The binder covers a patch of a DUF4833 domain-containing protein from Flavobacteriales, made up of a short helix, neighbouring strands and several loops. This surface mixes hydrophobic side chains with polar groups and lysines.

Target sequence: MNRILLFLLLSFNVLMAQEGYPKPKITEDLLFYIQHSSNHNTFVYEWSGDKSDPIDVFRINYEDKVQKEELTGIQRKFAYGVSYTNASKTQFSLAASKKSILHIKTDGDKRWVEITTSKHKIKIDHIFIKLQSKSNGINAKAEYILVYGKNQNNKSIVEKIIL

Starting binder, an 86-residue helical minibinder: MDEMREILRKLGHSEDEILDFDLFLEFGGDVYDDESMRKLMLEVIEDQAKKGNFKSPEEVERLVKEFVKAFRRWRRRRRRRRRRRQ

The predicted pose of the binder on its target:
């Protein structure tokens, strides 16, 4: 293996991490997060510890700090806010997608969120939304969604959903 | 659609917020009825007022009415496109 090529590959990975989206701290309370291609906001979903409102959602940006910022009214009401769909509050949808039901799962002290797609049941790590490049317009359109997570065999997968 | 965005700008929303509203429209906004949209917009306007972006009650009523009217037109066109694909 060429040592110069290996060094360049390692340097490239470090640069991509420095220029990438902010990632939340990995804690026992982290459920998943959402990013999209048009800005460097990350929307983080955590177990709140409050059974009356079990999911806490907040925003972080590209300073790579665990500095929580509240969602704006539009972000909460129209996009990233949580709407619980059952009495036990173990099922919810996102404000942007009421048709997609997400499930909070528990095993002892471990908690995670699952989505069932046409292809897989996925323990979600994060979701990335690819927006189409604009060509003089101001309209954002989603080109596809990537769901990163683990399948039922605990294997890491990425499912691409074309819209 | 452009009319809804211009109303959001008049209410003081950033381009990032308008982008997030576009995602709402893309992912399923057409399942909302007019009254639900009206209530959501009133809540958003209340949040803007907390940030110092005050509008008179008359202007709020006019902007919300115009917004819901534009949303209804957008929803009808989107539902027609879905039926044609069937």
């Amino acid at each position: 293996m060429n040592r110069i090529l290996l060094f360049l590959l390692l340097s490239f990975n470090v640069l991509m991490a420095q220029e990438g989206y902010p990632k939340p701290k990995i804690t026992e309370d982290l459920l998943f997060y959402i990013q999209h291609s048009s800005n460097h906001n990350t929307f983080v979903y955590e177990w709140s510890g409050d059974k009356s409102d079990p999911i806490d959602v907040f925003r972080i940006n590209y300073e790579d700090k665990v500095q929580k910022e509240e969602l704006t009214g539009i972000q909460r009401k129209f996009a990233y806010g949580v709407s619980y769909t059952n009495a036990s509050k173990t099922q919810f949808s996102l404000a942007a997608s009421k048709k997609s039901i997400l499930h909070i799962k528990t095993d002892g002290d471990k908690r995670w969120v699952e989505i069932t797609t046409s292809k897989h049941k996925i323990k979600i790590d994060h979701i990335f939304i690819k927006l189409q490049s604009k060509s003089n317009g101001i309209n954002a359109k989603a080109e596809y969604i990537l769901v990163y997570g683990k399948n039922q065999n605990n294997k890491s997968i990425v499912e691409k959903i074309i819209l | 659609m452009d009319e809804m965005r211009e109303i959001l700008r008049k209410l003081g929303h950033s381009e990032d917020e308008i982008l997030d509203f576009d995602l709402f429209l893309e992912f399923g906004g057409d399942v909302y009825d007019d009254e639900s949209m009206r209530k959501l917009m009133l809540e958003v306007i209340e949040d803007q007022a907390k940030k110092g972006n005050f509008k008179s009650p008359e202007e709020v009523e006019r902007l919300v009415k115009e917004f819901v009217k534009a949303f209804r037109r957008w929803r009808r066109r989107r539902r027609r496109r879905r039926r044609r694909r069937q």

All structures and outcomes here come from computational predictions of the interface, not from measurements. Every replacement is made in the binder, and each variant is compared with the working design, the best so far.

## Variant 1

Is the variant with D20Q, F21S, D22N and F27V predicted to bind less or more avidly than the starting design?

Result: Far less avidly. All four positions lie in helix 2. Originally, D20 hydrogen-bonds to target Q75 and Y80, D22 bonds to the target's A140 backbone, F21 rests on target F78, and F27 meets target A96, I129, I145 and L163. The variant has no reliable bound structure. Shrinking both aromatics may sacrifice hydrophobic packing, but no single replacement can be blamed.

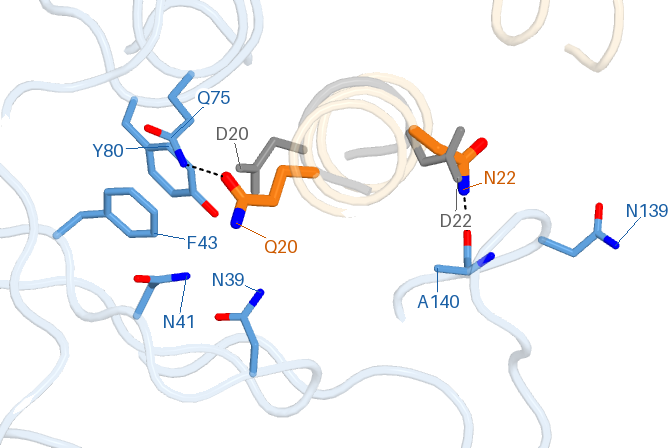
D20Q and D22N near target Q75, Y80 and A140, with old side chains gray, new ones orange and target residues blue. Here and below, any dashes link polar atoms that lie close in one sampled model; the text follows the consensus of the predictions, so the two can differ.

## Variant 2

Does E17I improve predicted recognition of the target?

Result: No, recognition worsens sharply. E17, in helix 2, hydrogen-bonds to target T72 and lies against target I74. With isoleucine, the binder cannot be placed confidently. Its side chain cannot hydrogen-bond, which suggests that this polar link helps anchor the helix.

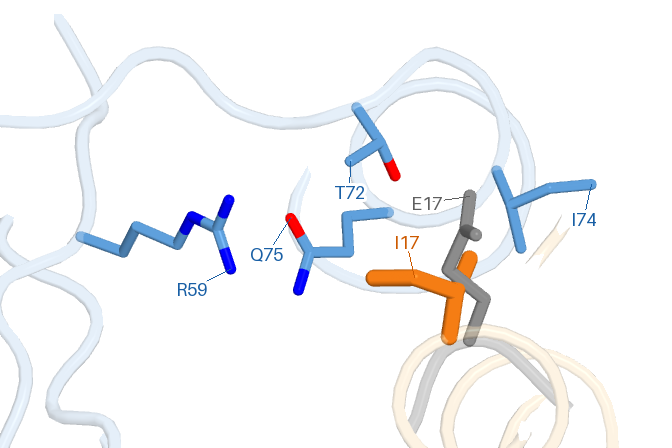
E17I beside target T72, I74 and Q75.

## Variant 3

How does the variant with D2E and F21A compare with the working design in predicted affinity?

Result: It falls short. Position 2, near the binder's N-terminus, only grazes target I138 with either acid. A21 still touches target F78, but a methyl group offers much less surface than a ring. That is the likelier cause, though it is not isolated.

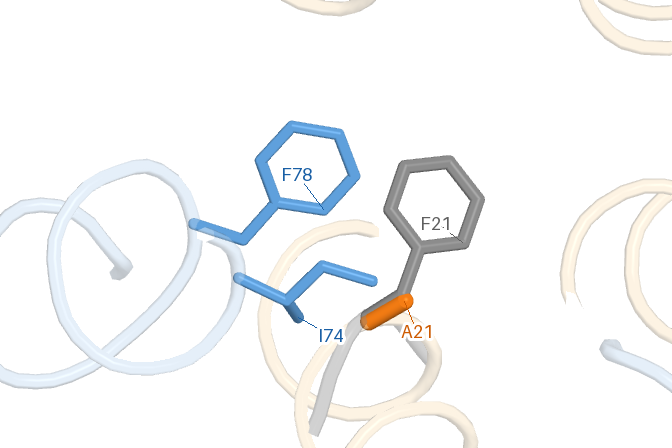
F21A near target I74 and F78.

## Variant 4

With R9M, E17Q, L19Q and F24L, is the binder expected to hold the target less or more avidly?

Result: Far less avidly. R9, in helix 1, has no lasting target contact. In helix 2, E17 bonds to target T72, L19 touches target S38 and L131, and F24 meets target F78. No dependable complex emerges, and lost charge or lost hydrophobic surface could each be responsible.

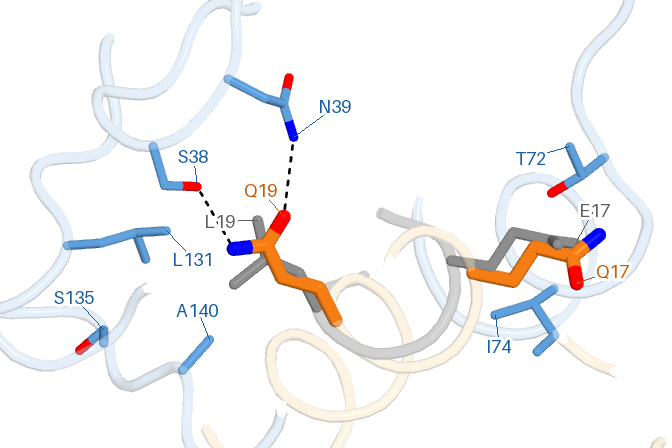
L19Q and E17Q near target S38, L131, T72 and I74.

## Variant 5

Do L19I and D22N together confer better recognition in the model?

Result: Yes, recognition improves greatly, and both enter the working design. I19 stays against target S38 but leaves target L131. N22 preserves the hydrogen bond to the target's A140 backbone, so that bond needs no charge. Binder D20 also gains a bond to target H36. Helix 2 may sit more favorably, although the credit cannot be divided.

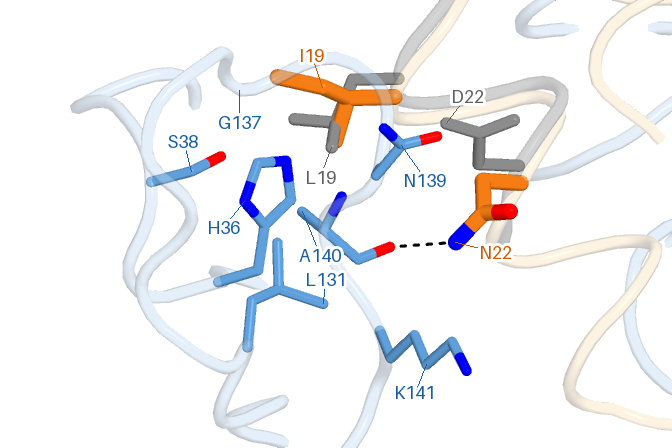
L19I and D22N near target H36, S38, L131 and A140.

## Variant 6

Where does the variant with R5L and I19H stand in computed affinity?

Result: It trails the working design. In helix 1, L5 still touches target I138 but cannot make arginine's hydrogen bonds to N139 and the I138 backbone. H19 bonds to target S38 and reaches target H36, L131 and A140. Meanwhile, binder D16 and D20 lose their bonds to target N39 and H36, respectively. The new contacts apparently do not repay these losses.

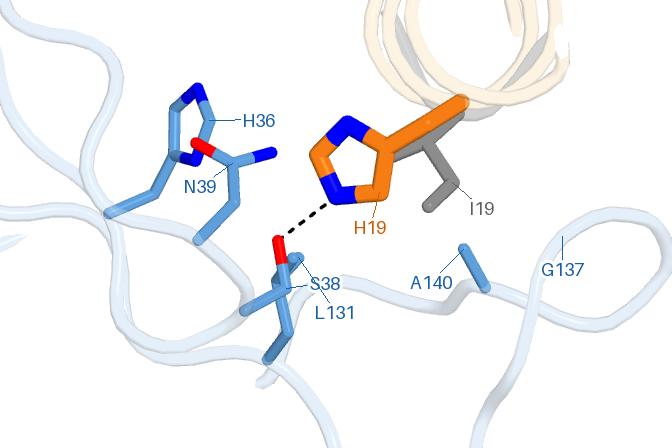
I19H among target H36, S38, L131 and A140.

## Variant 7

Is the variant with D2N and K51R predicted to bind less or more avidly?

Result: More avidly, and both replacements are kept. Position 2 merely brushes target N139 before and after. In helix 3, K51 scarcely reaches the target, whereas R51 hydrogen-bonds to the target's L71 backbone and lies against T72. Arginine's longer reach and broad donor group plausibly explain the gain.

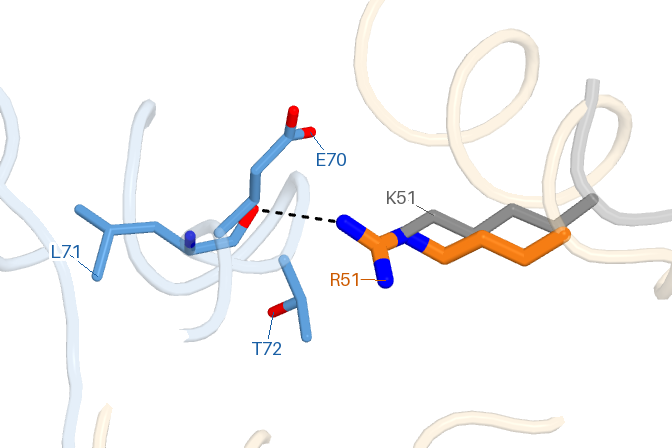
K51R beside target E70, L71 and T72.

## Variant 8

Do R9H and R51Q improve modelled recognition?

Result: No, recognition worsens. Position 9 remains marginal, skimming target I138. The shorter Q51 loses steady contact with the target, and binder D47 loses its bond to the target's G73 backbone. Binder D20 replaces D16 as the partner of target N39. This supports a role for R51, though R9H may contribute.

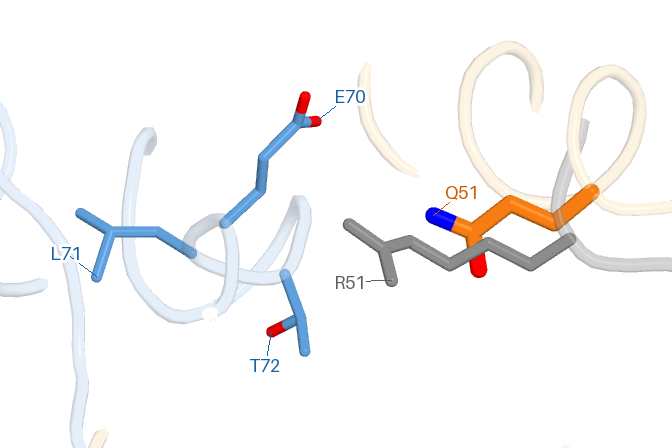
R51Q beside target E70, L71 and T72.

## Variant 9

How does the variant with H13D and M37I compare in expected affinity?

Result: It matches the working design closely and is not adopted. Loop position 13 touches target I74 with either residue. In helix 3, I37 largely withdraws from target F78. Binder V31 and Y32 gain contacts with target K99 and A95, while binder M41 leaves F78 and R51 loses its backbone bond. These shifts may cancel.

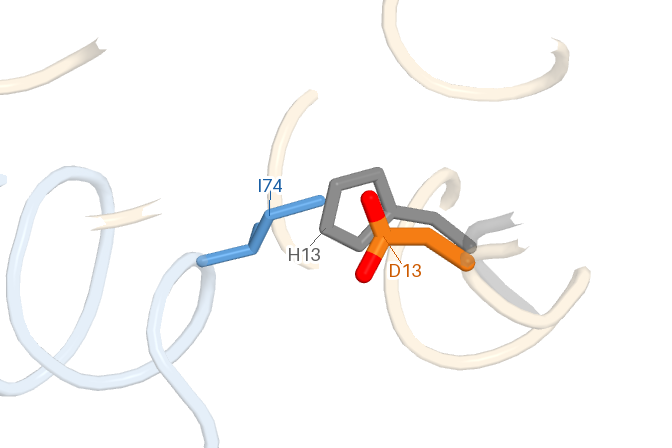
H13D beside target I74.

## Variant 10

With E17H and D47N, is predicted binding less or more avid?

Result: Far less avid. E17 bonds to target T72 and D47 to the target's G73 backbone, so both acids meet the start of the target's helix. Without them, the binder's placement is uncertain. Negative charge often suits a helix's N-terminal end, which may explain why isoleucine, glutamine and histidine at 17 all accompany large losses. Only isoleucine is tested alone.

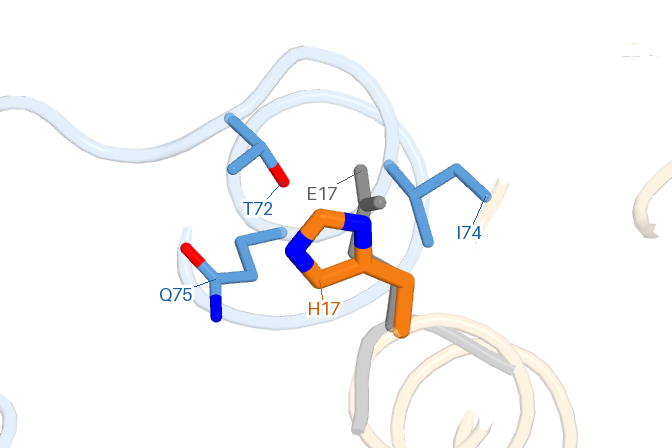
E17H near target T72, I74 and Q75.

## Variant 11

Does E26D confer improved recognition in the prediction?

Result: No; recognition is essentially unaffected, and E26 stays. The shorter acid in helix 2 keeps touching target K141 and adds contact with target A142, including a backbone hydrogen bond. An extra bond need not bring a net gain.

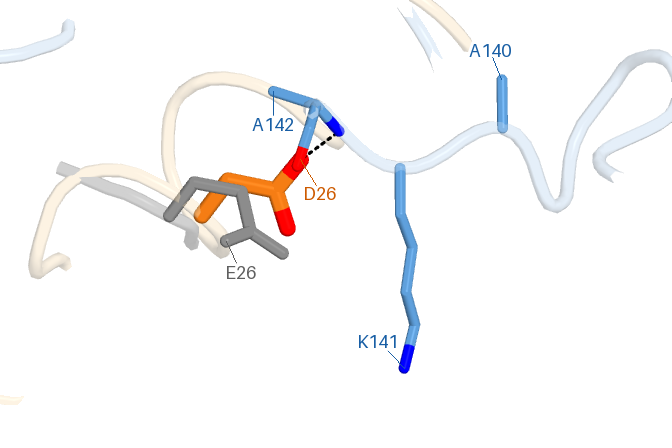
E26D near target A140, K141 and A142.

## Variant 12

How does the M37V variant fare in predicted affinity?

Result: It outperforms the working design and replaces it. M37 rests on target F78, yet V37 has no persistent target contact. Elsewhere, binder G28 and Y32 bond to the target's backbone at A96 and A95, and binder V31 meets target K99. The smaller residue may let this region settle closer. The M37I variant shares the V31 and Y32 contacts without improving, so the G28 bond may matter.

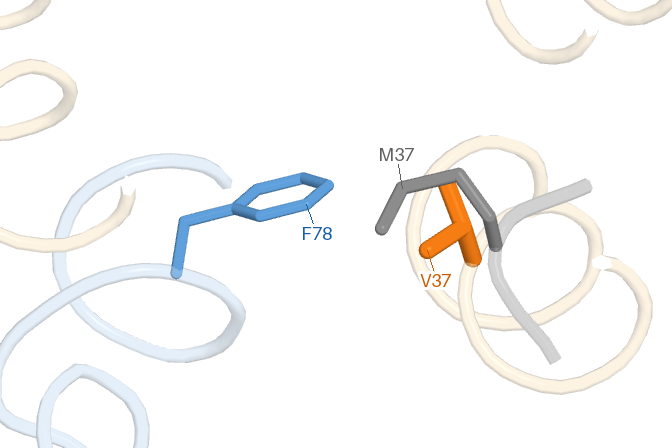
M37V near target F78.

## Variant 13

Is the variant with L23I and V31D computed to bind less or more avidly?

Result: About equally avidly, so the working design stands. In helix 2, I23 keeps contact with target I129 but leaves target Y80, while D31 forms a salt bridge with target K99. Binder I18 also parts from target I138. Lost packing may offset the charge pairing.

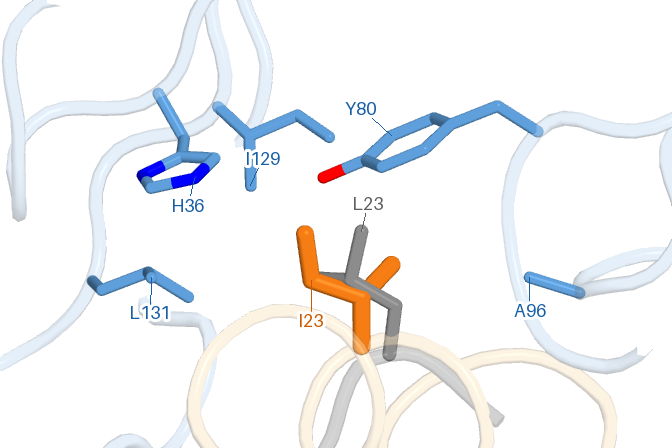
L23I near target H36, Y80, I129 and L131.

## Variant 14

Do E17D, I19E, E43K and I45V improve predicted recognition?

Result: No, recognition worsens. D17 preserves the contacts with target T72 and I74, consistent with an acid suiting this spot. E19 trades packing on target S38 for a hydrogen bond, and position 45 stays off the interface. In helix 3, K43 replaces a salt bridge to target K77 with like charges side by side, a plausible but unproven cause.

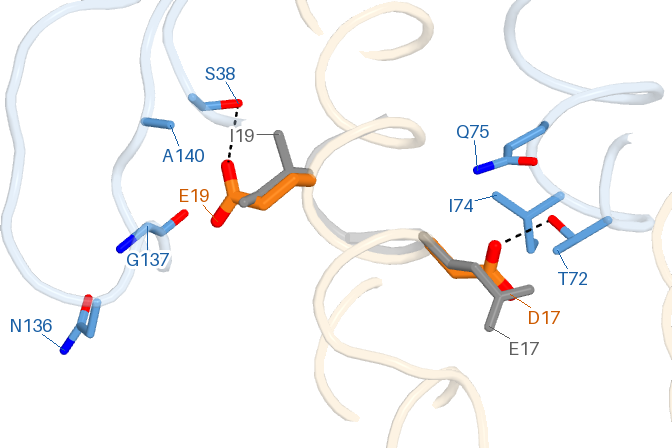
I19E and E17D near target S38, T72 and I74.

## Variant 15

How does the variant with L23I, E26S, F27L and V31D compare in modelled affinity?

Result: It surpasses the working design, and all four are kept. I23 now touches target H36, I129 and L131. S26 leaves target K141 and bonds to the target's A142 backbone. L27 gives up target I129 and A142, retains I145 and L163, and gains A96. D31 pairs with target K99 and makes a backbone bond with K98. Since L23I and V31D are neutral as a pair, the gain appears to need E26S, F27L or both, perhaps because smaller side chains let helix 2 nestle in.

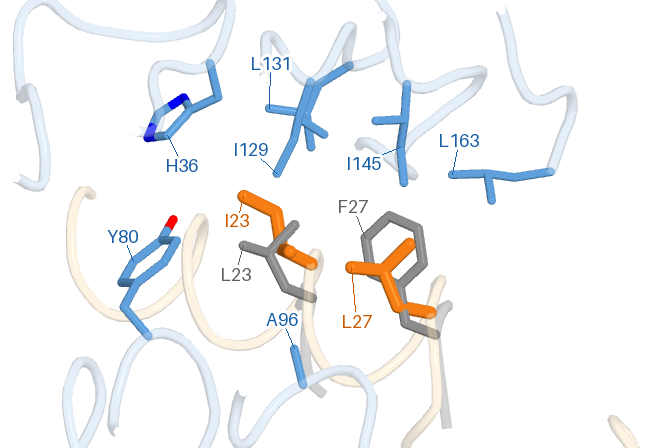
F27L and L23I among target A96, I129, L131, I145 and L163.

## What the target wants

The best design overall carries D2N, L19I, D22N, L23I, E26S, F27L, V31D, M37V and K51R, and is predicted to bind far better than the start.

Final sequence: MNEMREILRKLGHSEDEIIDFNIFLSLGGDDYDDESVRKLMLEVIEDQAKRGNFKSPEEVERLVKEFVKAFRRWRRRRRRRRRRRQ

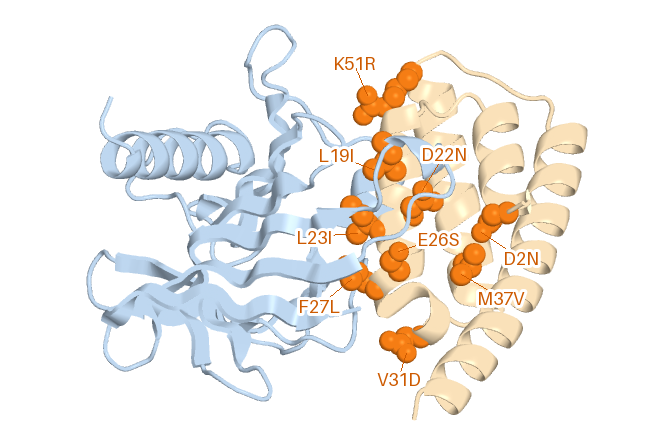
The final complex, with the target pale blue, the binder pale orange and side chains that differ from the start as orange spheres.

The predictions favor a helix 2 that combines polar anchors with hydrophobic packing. Acids at binder 17 and 20 engage target T72 and the H36, Q75 and Y80 cluster, while N22 and S26 bond to exposed target backbone. Binder F21 and F24 cover target F78, helped by L40, M41 and V44 from helix 3. Medium aliphatic residues at binder 19, 23 and 27 suit target S38 and the hydrophobic patch around I129 and I145, with a small valine at 37.

Around the rim, the favored design has binder R5 reaching target N139, D47 and R51 bonding to the target's G73 and L71 backbone, and acids at 31 and 43 facing target K99 and K77.

The predictions argue most directly against replacing the acid at binder 17 with a hydrophobic residue. Less certainly, since these replacements come in groups, they disfavor shrinking F21 or F24, putting polar residues at 19, replacing R5 or R51, and setting a positive charge opposite target K77.